Mutations in a nanobody designed against gamma-glutamyl-hercynylcysteine sulfoxide hydrolase

The starting design is a 125-residue nanobody (VHH) modelled with all three CDR loops against a largely helical patch of gamma-glutamyl-hercynylcysteine sulfoxide hydrolase from Streptosporangiales. All structures and binding outcomes here are computer predictions, not measurements. Numbering runs sequentially along each chain and follows no antibody scheme.

Target sequence, possibly one domain of the enzyme: MCRHLGYLGDSRTLHELLFAPEYGLLTQAYAPRMNRSNILNADGFGAGWYDAARDAPVRYRRAQPMWTDLSFADVADVVRTRCAVAAVRSATVGFPVDESCAQPFTDGQRLFSHNGAVEGFAGVEAKLRELAGDLSPVPDARAPVDSALLFAMAAAAWRTGASLGEGLAHVVRSVTPLTGGRFNLLATDGTRLAATTWGDTLFVRSGPGVVIASEPYDDEPGWEEVPDRSLVTAGPGGVGISPI

Starting nanobody: EVQLVESGGGLVQPGGSLRLSCAASGFTVGTKVIAWFRQAPGKEREGVSGILPAVDIIYYADSVKGRFTISSDNAKNTVYLQMNSLRPEDTAVYYCARLRGFPRRRLYAEDFPYWGKGTLVTVSS

This is the structural model for those sequences.
């Protein structure tokens, strides 16, 4: 189980997005409000963001609890962006605690995060690898975790021309006939956000920007819960929510 | 609704000890940063010590390291500051404060939106 957050809006520091809110993503690593038990998201974290000076997204990942990285706390205070994805990780039993498994993943243009698990992964792994195809364009998809294959499938769809949201919907529609699980996906290309709900919570707050998050990072008004089995899209035309 | 009530201040001789208490209500102490600040006459408010019990993060200002100890009792929703080897320069109003989110490396008063009324500590012969 993980928590993740996507942001698209006016320039903000990573500190403002992840640290400063009452129940920010960092706080969700040790005190999430919407878990069914006392679960720590302590098996790694990451943030990816876009900077006007760079052609590709910038990324910071660690295989340690987010609250233990004092260097990231200093960096987050000065890094500003209009678009970011961040995640805190609780590793599924059987997968390693490793930096390569921390999200977001990137294909050099997009950022991707999966909150959930592929149920019965060992039984469907071969089929998922077939659907993912050639991994050479997406080295991050070589990570030894189920979420990496879901990322590879999304990246393959995007390479063939699917929109950001269509790529996520394709992954959910391809996996759910094969097995159960939780498939809350989140992605960005730097100008849009897309997310799916499938088996876990997701919330959106609009204005003056868009936040898509596993759970609200504060108690302020404006958070809307996304229905299960939905596709969320956000961009210049606003926020859309539709069934998958 | 967030409230912080300090107690335990008083007059003490140099070298003595005091224990300050911060009783919290309107939130759970264990998952929030609680800090002690102090303000001496004519000085700016300065961070003294802070604690986040859930993940065992503790901060001390250099001027109090080794003399002051911060602790929490989550069952009583209370944070304590044990002040030993007190010096005249420790004379100040001591405030309990709560951070909204997660701390920076240092305690900056502007990051704390919730404050108690303070308790006076006087260290004098």
């Amino acid at each position: 189980m993980c928590r993740h957050l996507g942001y698209l809006g006016d320039s903000r520091t990573l500190h403002e997005l992840l640290f400063a809110p009452e129940y920010g993503l960092l706080t969700q690593a040790y005190a999430p409000r919407m878990n069914r038990s006392n679960i720590l998201n302590a098996d790694g974290f990451g943030a990816g963001w876009y900077d006007a000076a760079r052609d590709a997204p910038v990324r910071y990942r660690r295989a340690q609890p987010m609250w233990t990285d004092l260097s990231f706390a200093d960096v987050a205070d000065v890094v500003r962006t209009r678009c970011a994805v961040a995640a805190v990780r609780s590793a599924t039993v059987g997968f390693p605690v490793d930096e390569s498994c921390a999200q977001p993943f990137t294909d050099g243009q997009r950022l991707f995060s999966h909150n959930g698990a592929v149920e019965g992964f060992a039984g469907v792994e071969a089929k998922l690898r077939e659907l993912a195809g050639d991994l050479s364009p997406v080295p991050d998809a070589r990570a030894p975790v189920d979420s990496a294959l879901l990322f590879a499938m999304a990246a393959a769809a995007w390479r063939t021309g699917a929109s950001l949201g269509e790529g996520l919907a394709h992954v959910v529609r391809s996996v759910t006939p094969l097995t159960g699980g939780r498939f809350n996906l989140l992605a960005t290309d730097g100008t849009r956000l897309a997310a799916t709900t499938w088996g876990d919570t997701l919330f959106v707050r609009s204005g003056p920007g868009v936040v898509i998050a596993s759970e609200p990072y504060d108690d302020e008004p404006g958070w809307e819960e996304v229905p299960d089995r939905s596709l969320v899209t956000a961009g210049p035309g606003g926020v859309g929510i539709s069934p998958i | 609704e967030v409230q912080l009530v300090e107690s335990g201040g008083g007059l003490v001789q140099p070298g003595g000890s005091l224990r300050l208490s911060c009783a919290a209500s309107g939130f759970t102490v264990g998952t929030k940063v609680i800090a002690w600040f102090r303000q001496a006459p004519g000085k700016e408010r300065e961070g003294v010590s802070g604690i986040l019990p859930a993940v065992d993060i503790i901060y001390y200002a250099d001027s109090v390291k080794g003399r002051f100890t911060i602790s929490s009792d989550n069952a009583k929703n209370t944070v304590y500051l044990q002040m030993n080897s007190l010096r005249p320069e420790d004379t100040a109003v001591y405030y309990c404060a709560r951070l909204r989110g997660f701390p920076r490396r240092r305690l900056y008063a502007e990051d704390f939106p919730y404050w108690g009324k303070g308790t006076l500590v006087t260290v004098s012969s």

The target presents a hydrophobic surface of Phe19, Leu26, Tyr30 and Trp67, which the nanobody covers with Phe102 of CDR3 and with Leu52, Ala54 and Val55 of CDR2. Nearby, the nanobody's Lys32 and Arg98 form salt bridges with target Glu22, Arg104 with Asp77, and Arg105 with Asp74. Each variant is compared with the parent sequence, the best design up to that point. All mutations are in the nanobody.

Variant 1 carries Arg105Tyr in CDR3, where the arginine lies against target Leu70 and pairs with Asp74. Predicted affinity is essentially unchanged, and the parent sequence stays. The tyrosine only grazes Asp74, while the nanobody's Lys32 and Arg104 gain packing against target Glu22 and Asp77, respectively. The Asp74 salt bridge appears dispensable, or these gains offset its loss.

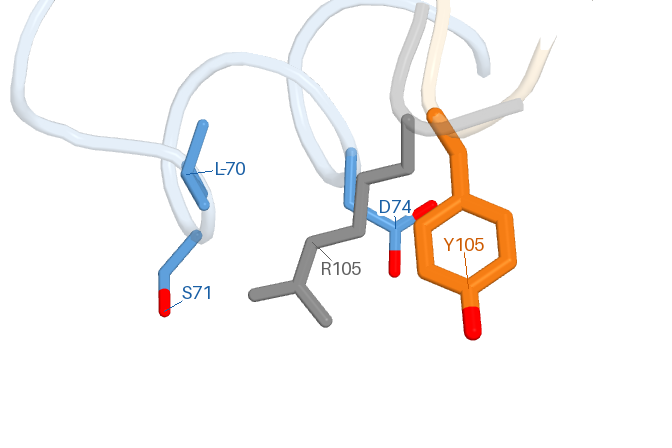
Arg105Tyr beside target Leu70, Ser71 and Asp74, with the old side chain in gray, the new one in orange and target residues in blue. Each close-up shows one of several predicted models, with close polar atoms joined by dashes; some don't hold up in repeat predictions, and the text doesn't count them.

Variant 2 combines Leu52Asp, Gly101Ala and Arg104Ser. Leu52 rests on target Tyr30, Gly101 skims Phe19, Ala20 and Pro21, and Arg104 pairs with Asp77. The variant is predicted to bind much worse and is dropped. The model finds no reliable placement for it. A carboxylate against an aromatic ring, a methyl on a close-fitting backbone and a shortened side chain at 104 are all plausible costs that cannot be separated here.

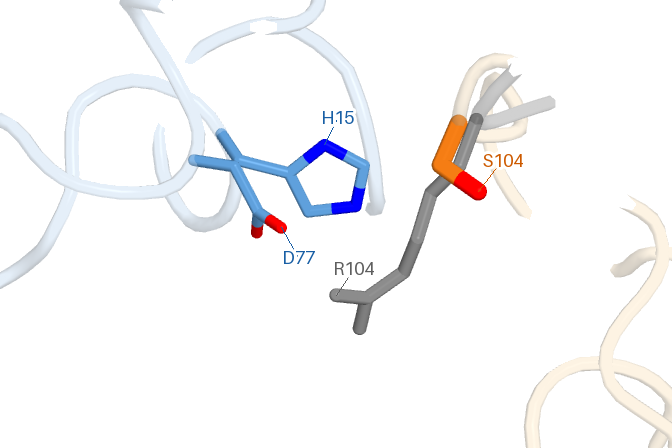
Arg104Ser with target His15 and Asp77, overlaid on the parent pose.

Variant 3 pairs Val55Met with Arg105Tyr. Val55 of CDR2 sits against target Tyr30 and Trp67, and Arg105 against Leu70 and Asp74. Predicted affinity falls sharply, and the pair is discarded. The binding mode becomes uncertain. Since Arg105Tyr alone is neutral, the methionine is the likelier cause, perhaps because its long, flexible chain fits poorly where a compact valine meets the rings.

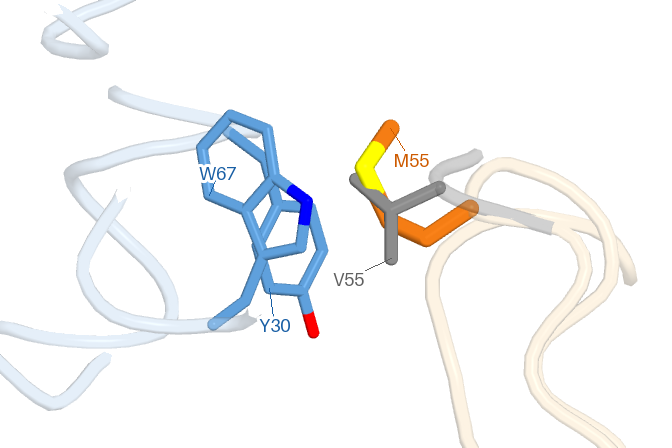
Val55Met with target Tyr30 and Trp67.

Variant 4 makes the single mutation Val55Tyr at the same contact with target Tyr30 and Trp67. It is predicted to weaken binding greatly, so valine stays. No dependable complex emerges. Aromatic rings can stack well given room, but this result and the methionine variant both suggest space for only a small side chain.

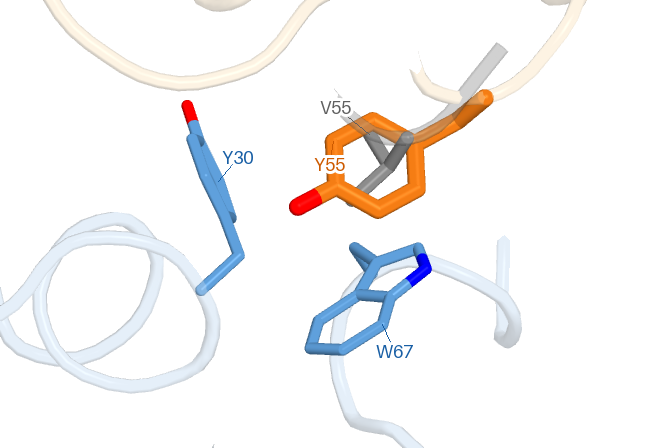
Val55Tyr with target Tyr30 and Trp67.

Variant 5 contains Leu52Ser and Tyr114Ala, replacing the leucine on target Tyr30 and a CDR3 tyrosine that brushes Glu22. Predicted affinity drops steeply, and neither mutation is kept. The model cannot settle on a pose. Serine probably offers Tyr30 too little nonpolar surface, although removing the tyrosine could also disturb the base of CDR3.

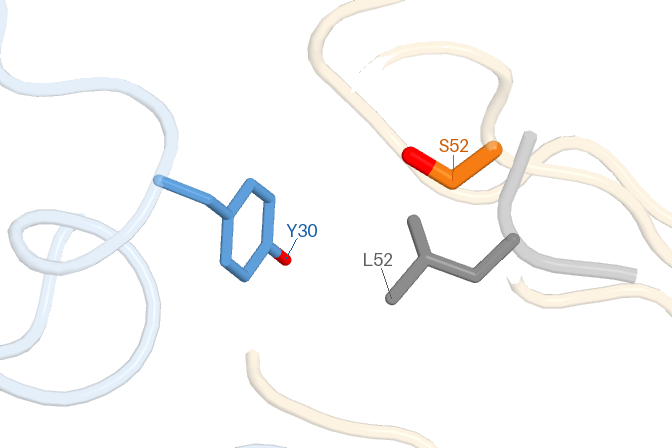
Leu52Ser with target Tyr30.

Variant 6 brings together Thr31Pro, Leu52Ser and Arg104Tyr. Thr31 of CDR1 touches target Ala31, Leu52 touches Tyr30, and Arg104 pairs with Asp77. This combination is predicted to bind far worse and is set aside. Its placement is unresolved. Leu52Ser recurs from variant 5, but a proline constraining CDR1 or a bulky neutral ring at 104 may contribute as well.

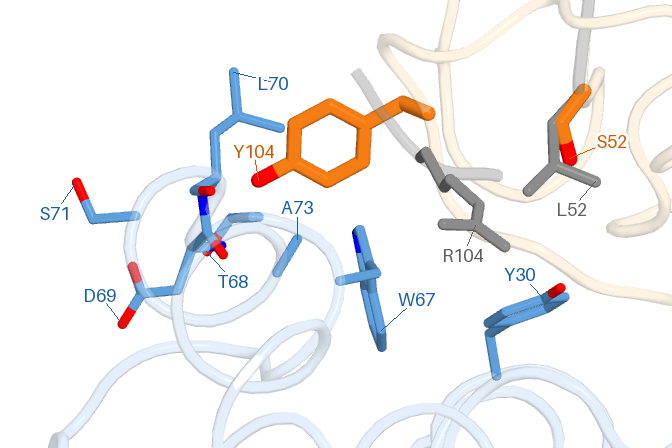
Arg104Tyr and Leu52Ser, overlaid on the parent pose, with target residues including Tyr30, Trp67, Leu70 and Ala73.

Variant 7 carries Arg105Ala and Arg106Lys in CDR3. Arg105 contacts target Leu70 and Asp74, whereas Arg106 has no stable partner on the target. Predicted affinity rises, and this variant becomes the parent sequence. Ala105 makes only a marginal contact with Asp74, and Lys106 makes no lasting one. The contacts do not explain the gain, which cannot be assigned to either mutation, but the Asp74 salt bridge again looks optional.

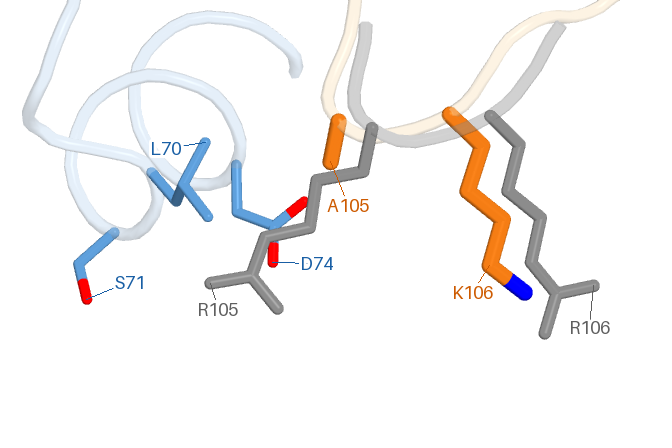
Arg105Ala and Arg106Lys with target Leu70, Ser71 and Asp74.

Variant 8 introduces Leu52Arg alone, at the CDR2 contact with target Tyr30. The mutation is predicted to weaken binding severely and is not retained. No trustworthy pose remains. Arginine can stack on tyrosine, but here its length and charge probably suit the hydrophobic surface less well than leucine does.

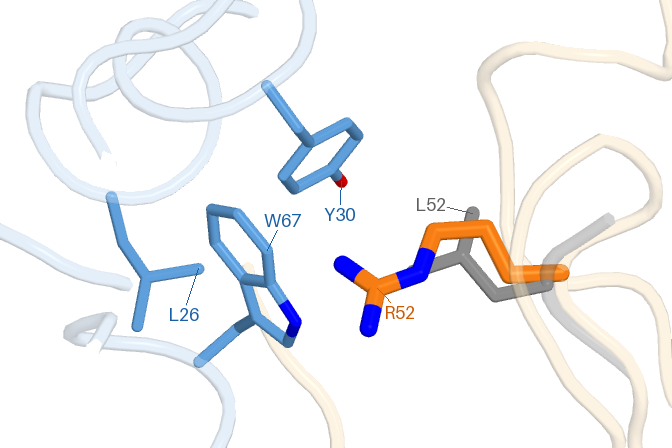
Leu52Arg with target Leu26, Tyr30 and Trp67, overlaid on the parent pose.

Variant 9 combines Thr31Lys, Gly101Asp and Pro103Phe. Thr31 lies on target Ala31, Gly101 lightly touches the Phe19 to Glu22 stretch and Thr27, and Pro103 grazes His15 and Phe19. Predicted affinity falls a long way, leaving the parent sequence in place. The complex is too uncertain to yield contacts. An aspartate near target Glu22 could be repelled, and replacing both glycine and proline could reshape the loop around Phe102, though no mutation is isolated.

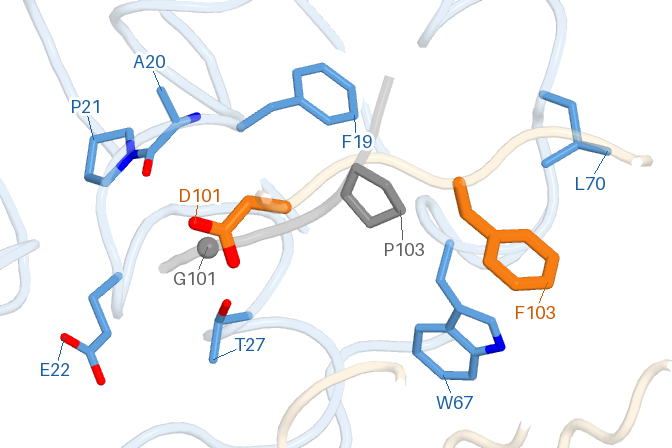
Gly101Asp and Pro103Phe with target residues including Phe19, Glu22, Trp67 and Leu70.

Variant 10 contains Lys32Arg, Leu52Met and Phe102Arg. Lys32 binds both the carboxylate and the backbone of target Glu22, and Leu52 rests on Tyr30. Phe102 nestles against Phe19, Leu26, Tyr30 and Trp67, with a backbone hydrogen bond to Phe19. The variant is predicted to bind much worse and is abandoned. The model gives no firm orientation. Putting a charge into the hydrophobic surface at 102 is the most obvious suspect, but the two conservative mutations are not cleared.

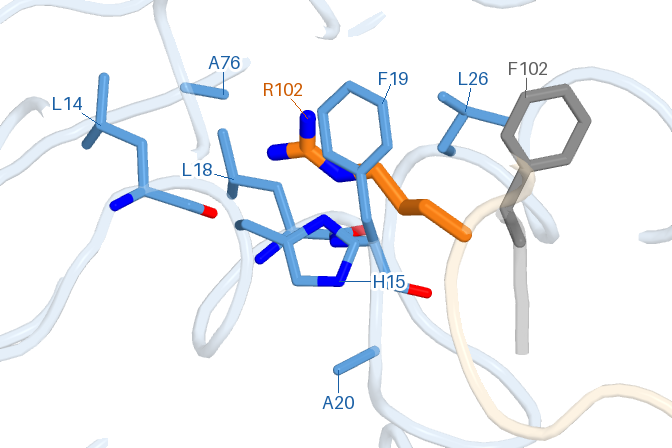
Phe102Arg, overlaid on the parent pose, with target residues including His15, Leu18, Phe19 and Leu26.

Variant 11 carries Ile57Val, Gly101Ala and Phe102Leu. Ile57 of CDR2 just reaches target Trp67, Gly101 runs alongside Phe19 to Glu22, and Phe102 occupies the hydrophobic surface. Predicted affinity falls heavily, and the parent sequence stands. No convincing pose is found, even though each mutation is chemically mild. Leucine may not replace the flat ring, or alanine may crowd the target backbone, and the shorter valine could add to either effect.

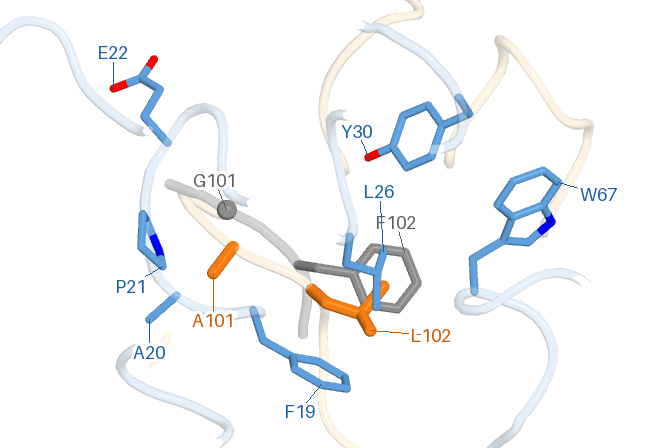
Phe102Leu and Gly101Ala, overlaid on the parent pose, with target residues including Phe19, Leu26, Tyr30 and Trp67.

Variant 12 makes only Arg104Leu, replacing an arginine that both lies against target Asp77 and forms a salt bridge with it. The mutation is predicted to weaken binding markedly, so arginine remains. The placement is again unreliable. A long, positively charged side chain seems to suit this acidic spot, consistent with the variants containing serine or tyrosine here.

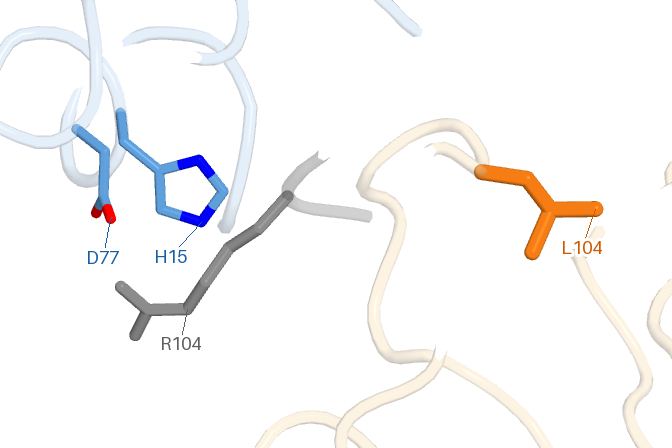
Arg104Leu with target His15 and Asp77, overlaid on the parent pose.

Variant 13 carries Leu52Gly, removing the side chain that rests on target Tyr30. It is predicted to bind far worse and is not adopted. The model no longer positions the nanobody with confidence. Glycine presumably leaves a gap and loosens CDR2. Together with the other replacements at 52, this points to a need for leucine's particular size and nonpolar shape.

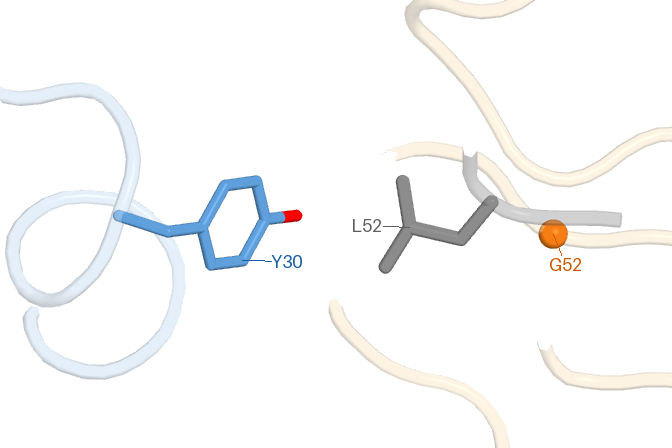
Leu52Gly with target Tyr30.

Variant 14 carries Leu99Ala, at a CDR3 position with no persistent target contact. The mutation is predicted to strengthen binding and enters the parent sequence. Ala99 also stays clear of the target, but the interface shifts. The nanobody's Thr31 gains a backbone hydrogen bond to target Tyr30, while Phe102 loses its contact with Trp67 and Arg104 its salt bridge with Asp77. The smaller residue may let the loops seat differently, and the value of Arg104 apparently does not rest on that salt bridge alone.

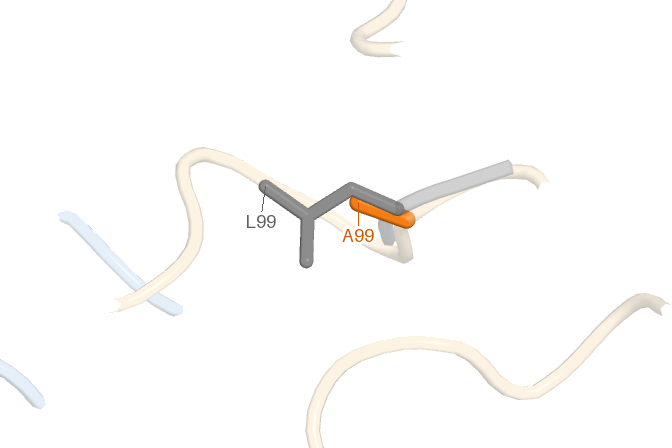
Leu99Ala, with no target residue close enough to be drawn.

Variant 15 combines Asp56Gly in CDR2 with Ala105Arg and Ala109Glu in CDR3. None of the replaced residues holds a stable target contact in the parent sequence. Predicted affinity rises, and all three mutations are carried forward. The restored Arg105 lies against target Leu70 and pairs with Asp74, while Gly56 and Glu109 make no lasting contacts. The salt bridge may help in this background, but variants 1 and 7 do well without it, so indirect effects of the other mutations are also plausible.

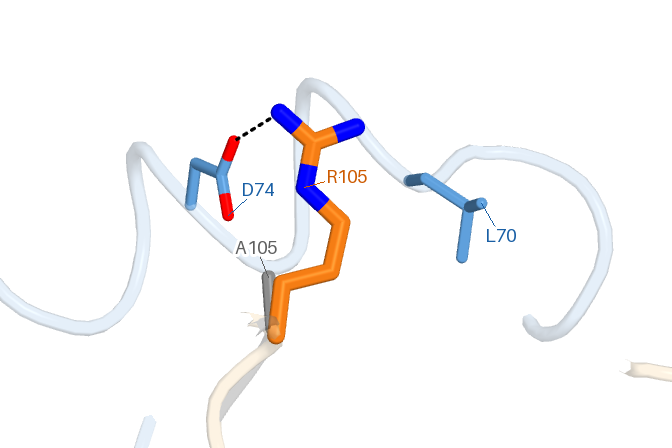
Ala105Arg with target Leu70 and Asp74.

Variant 15 is the best design overall, with a confidently modelled interface and much higher predicted affinity than the start. Its net mutations are Asp56Gly, Leu99Ala, Arg106Lys and Ala109Glu, none of which steadily touches the target.

Final nanobody: EVQLVESGGGLVQPGGSLRLSCAASGFTVGTKVIAWFRQAPGKEREGVSGILPAVGIIYYADSVKGRFTISSDNAKNTVYLQMNSLRPEDTAVYYCARARGFPRRKLYEEDFPYWGKGTLVTVSS

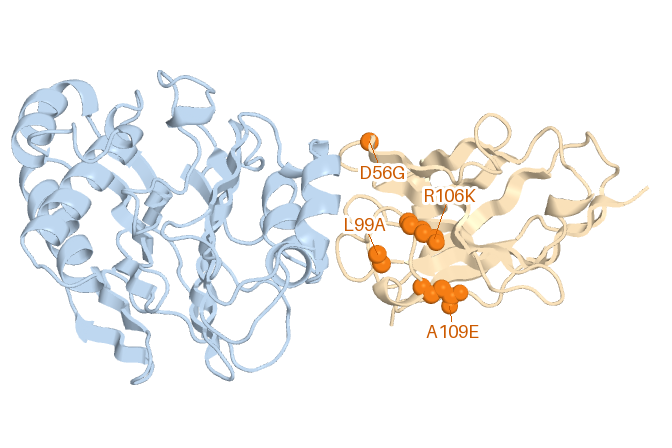
The whole final complex, with the target in pale blue, the nanobody in pale orange and side chains that differ from the start as orange spheres.

The predictions favor a nanobody that covers target Tyr30 and Trp67 with modestly sized hydrophobic residues: leucine at 52 and valine at 55, flanked by Ala54 and Ile57. In CDR3, they favor keeping Gly101 and Phe102, whose backbones hydrogen-bond to target Ala20 and Phe19 in the final model while the ring lies on Phe19 and Leu26, although neither position is varied alone. Thr31 of CDR1 adds a backbone hydrogen bond to target Tyr30.

Around this core, the predictions favor basic side chains facing the target's acids: Lys32 and Arg98 at Glu22, and Arg104, which finally packs against His15 and Asp77. Position 105 is more tolerant, although arginine there reaches target Asp74. The changes to avoid are charge or lost bulk at 52, larger side chains at 55, loss of the arginine at 104 and, less certainly, replacements at 101 and 102. The predicted gains come with that core left intact and nearby loop positions adjusted, most clearly by a smaller side chain at 99.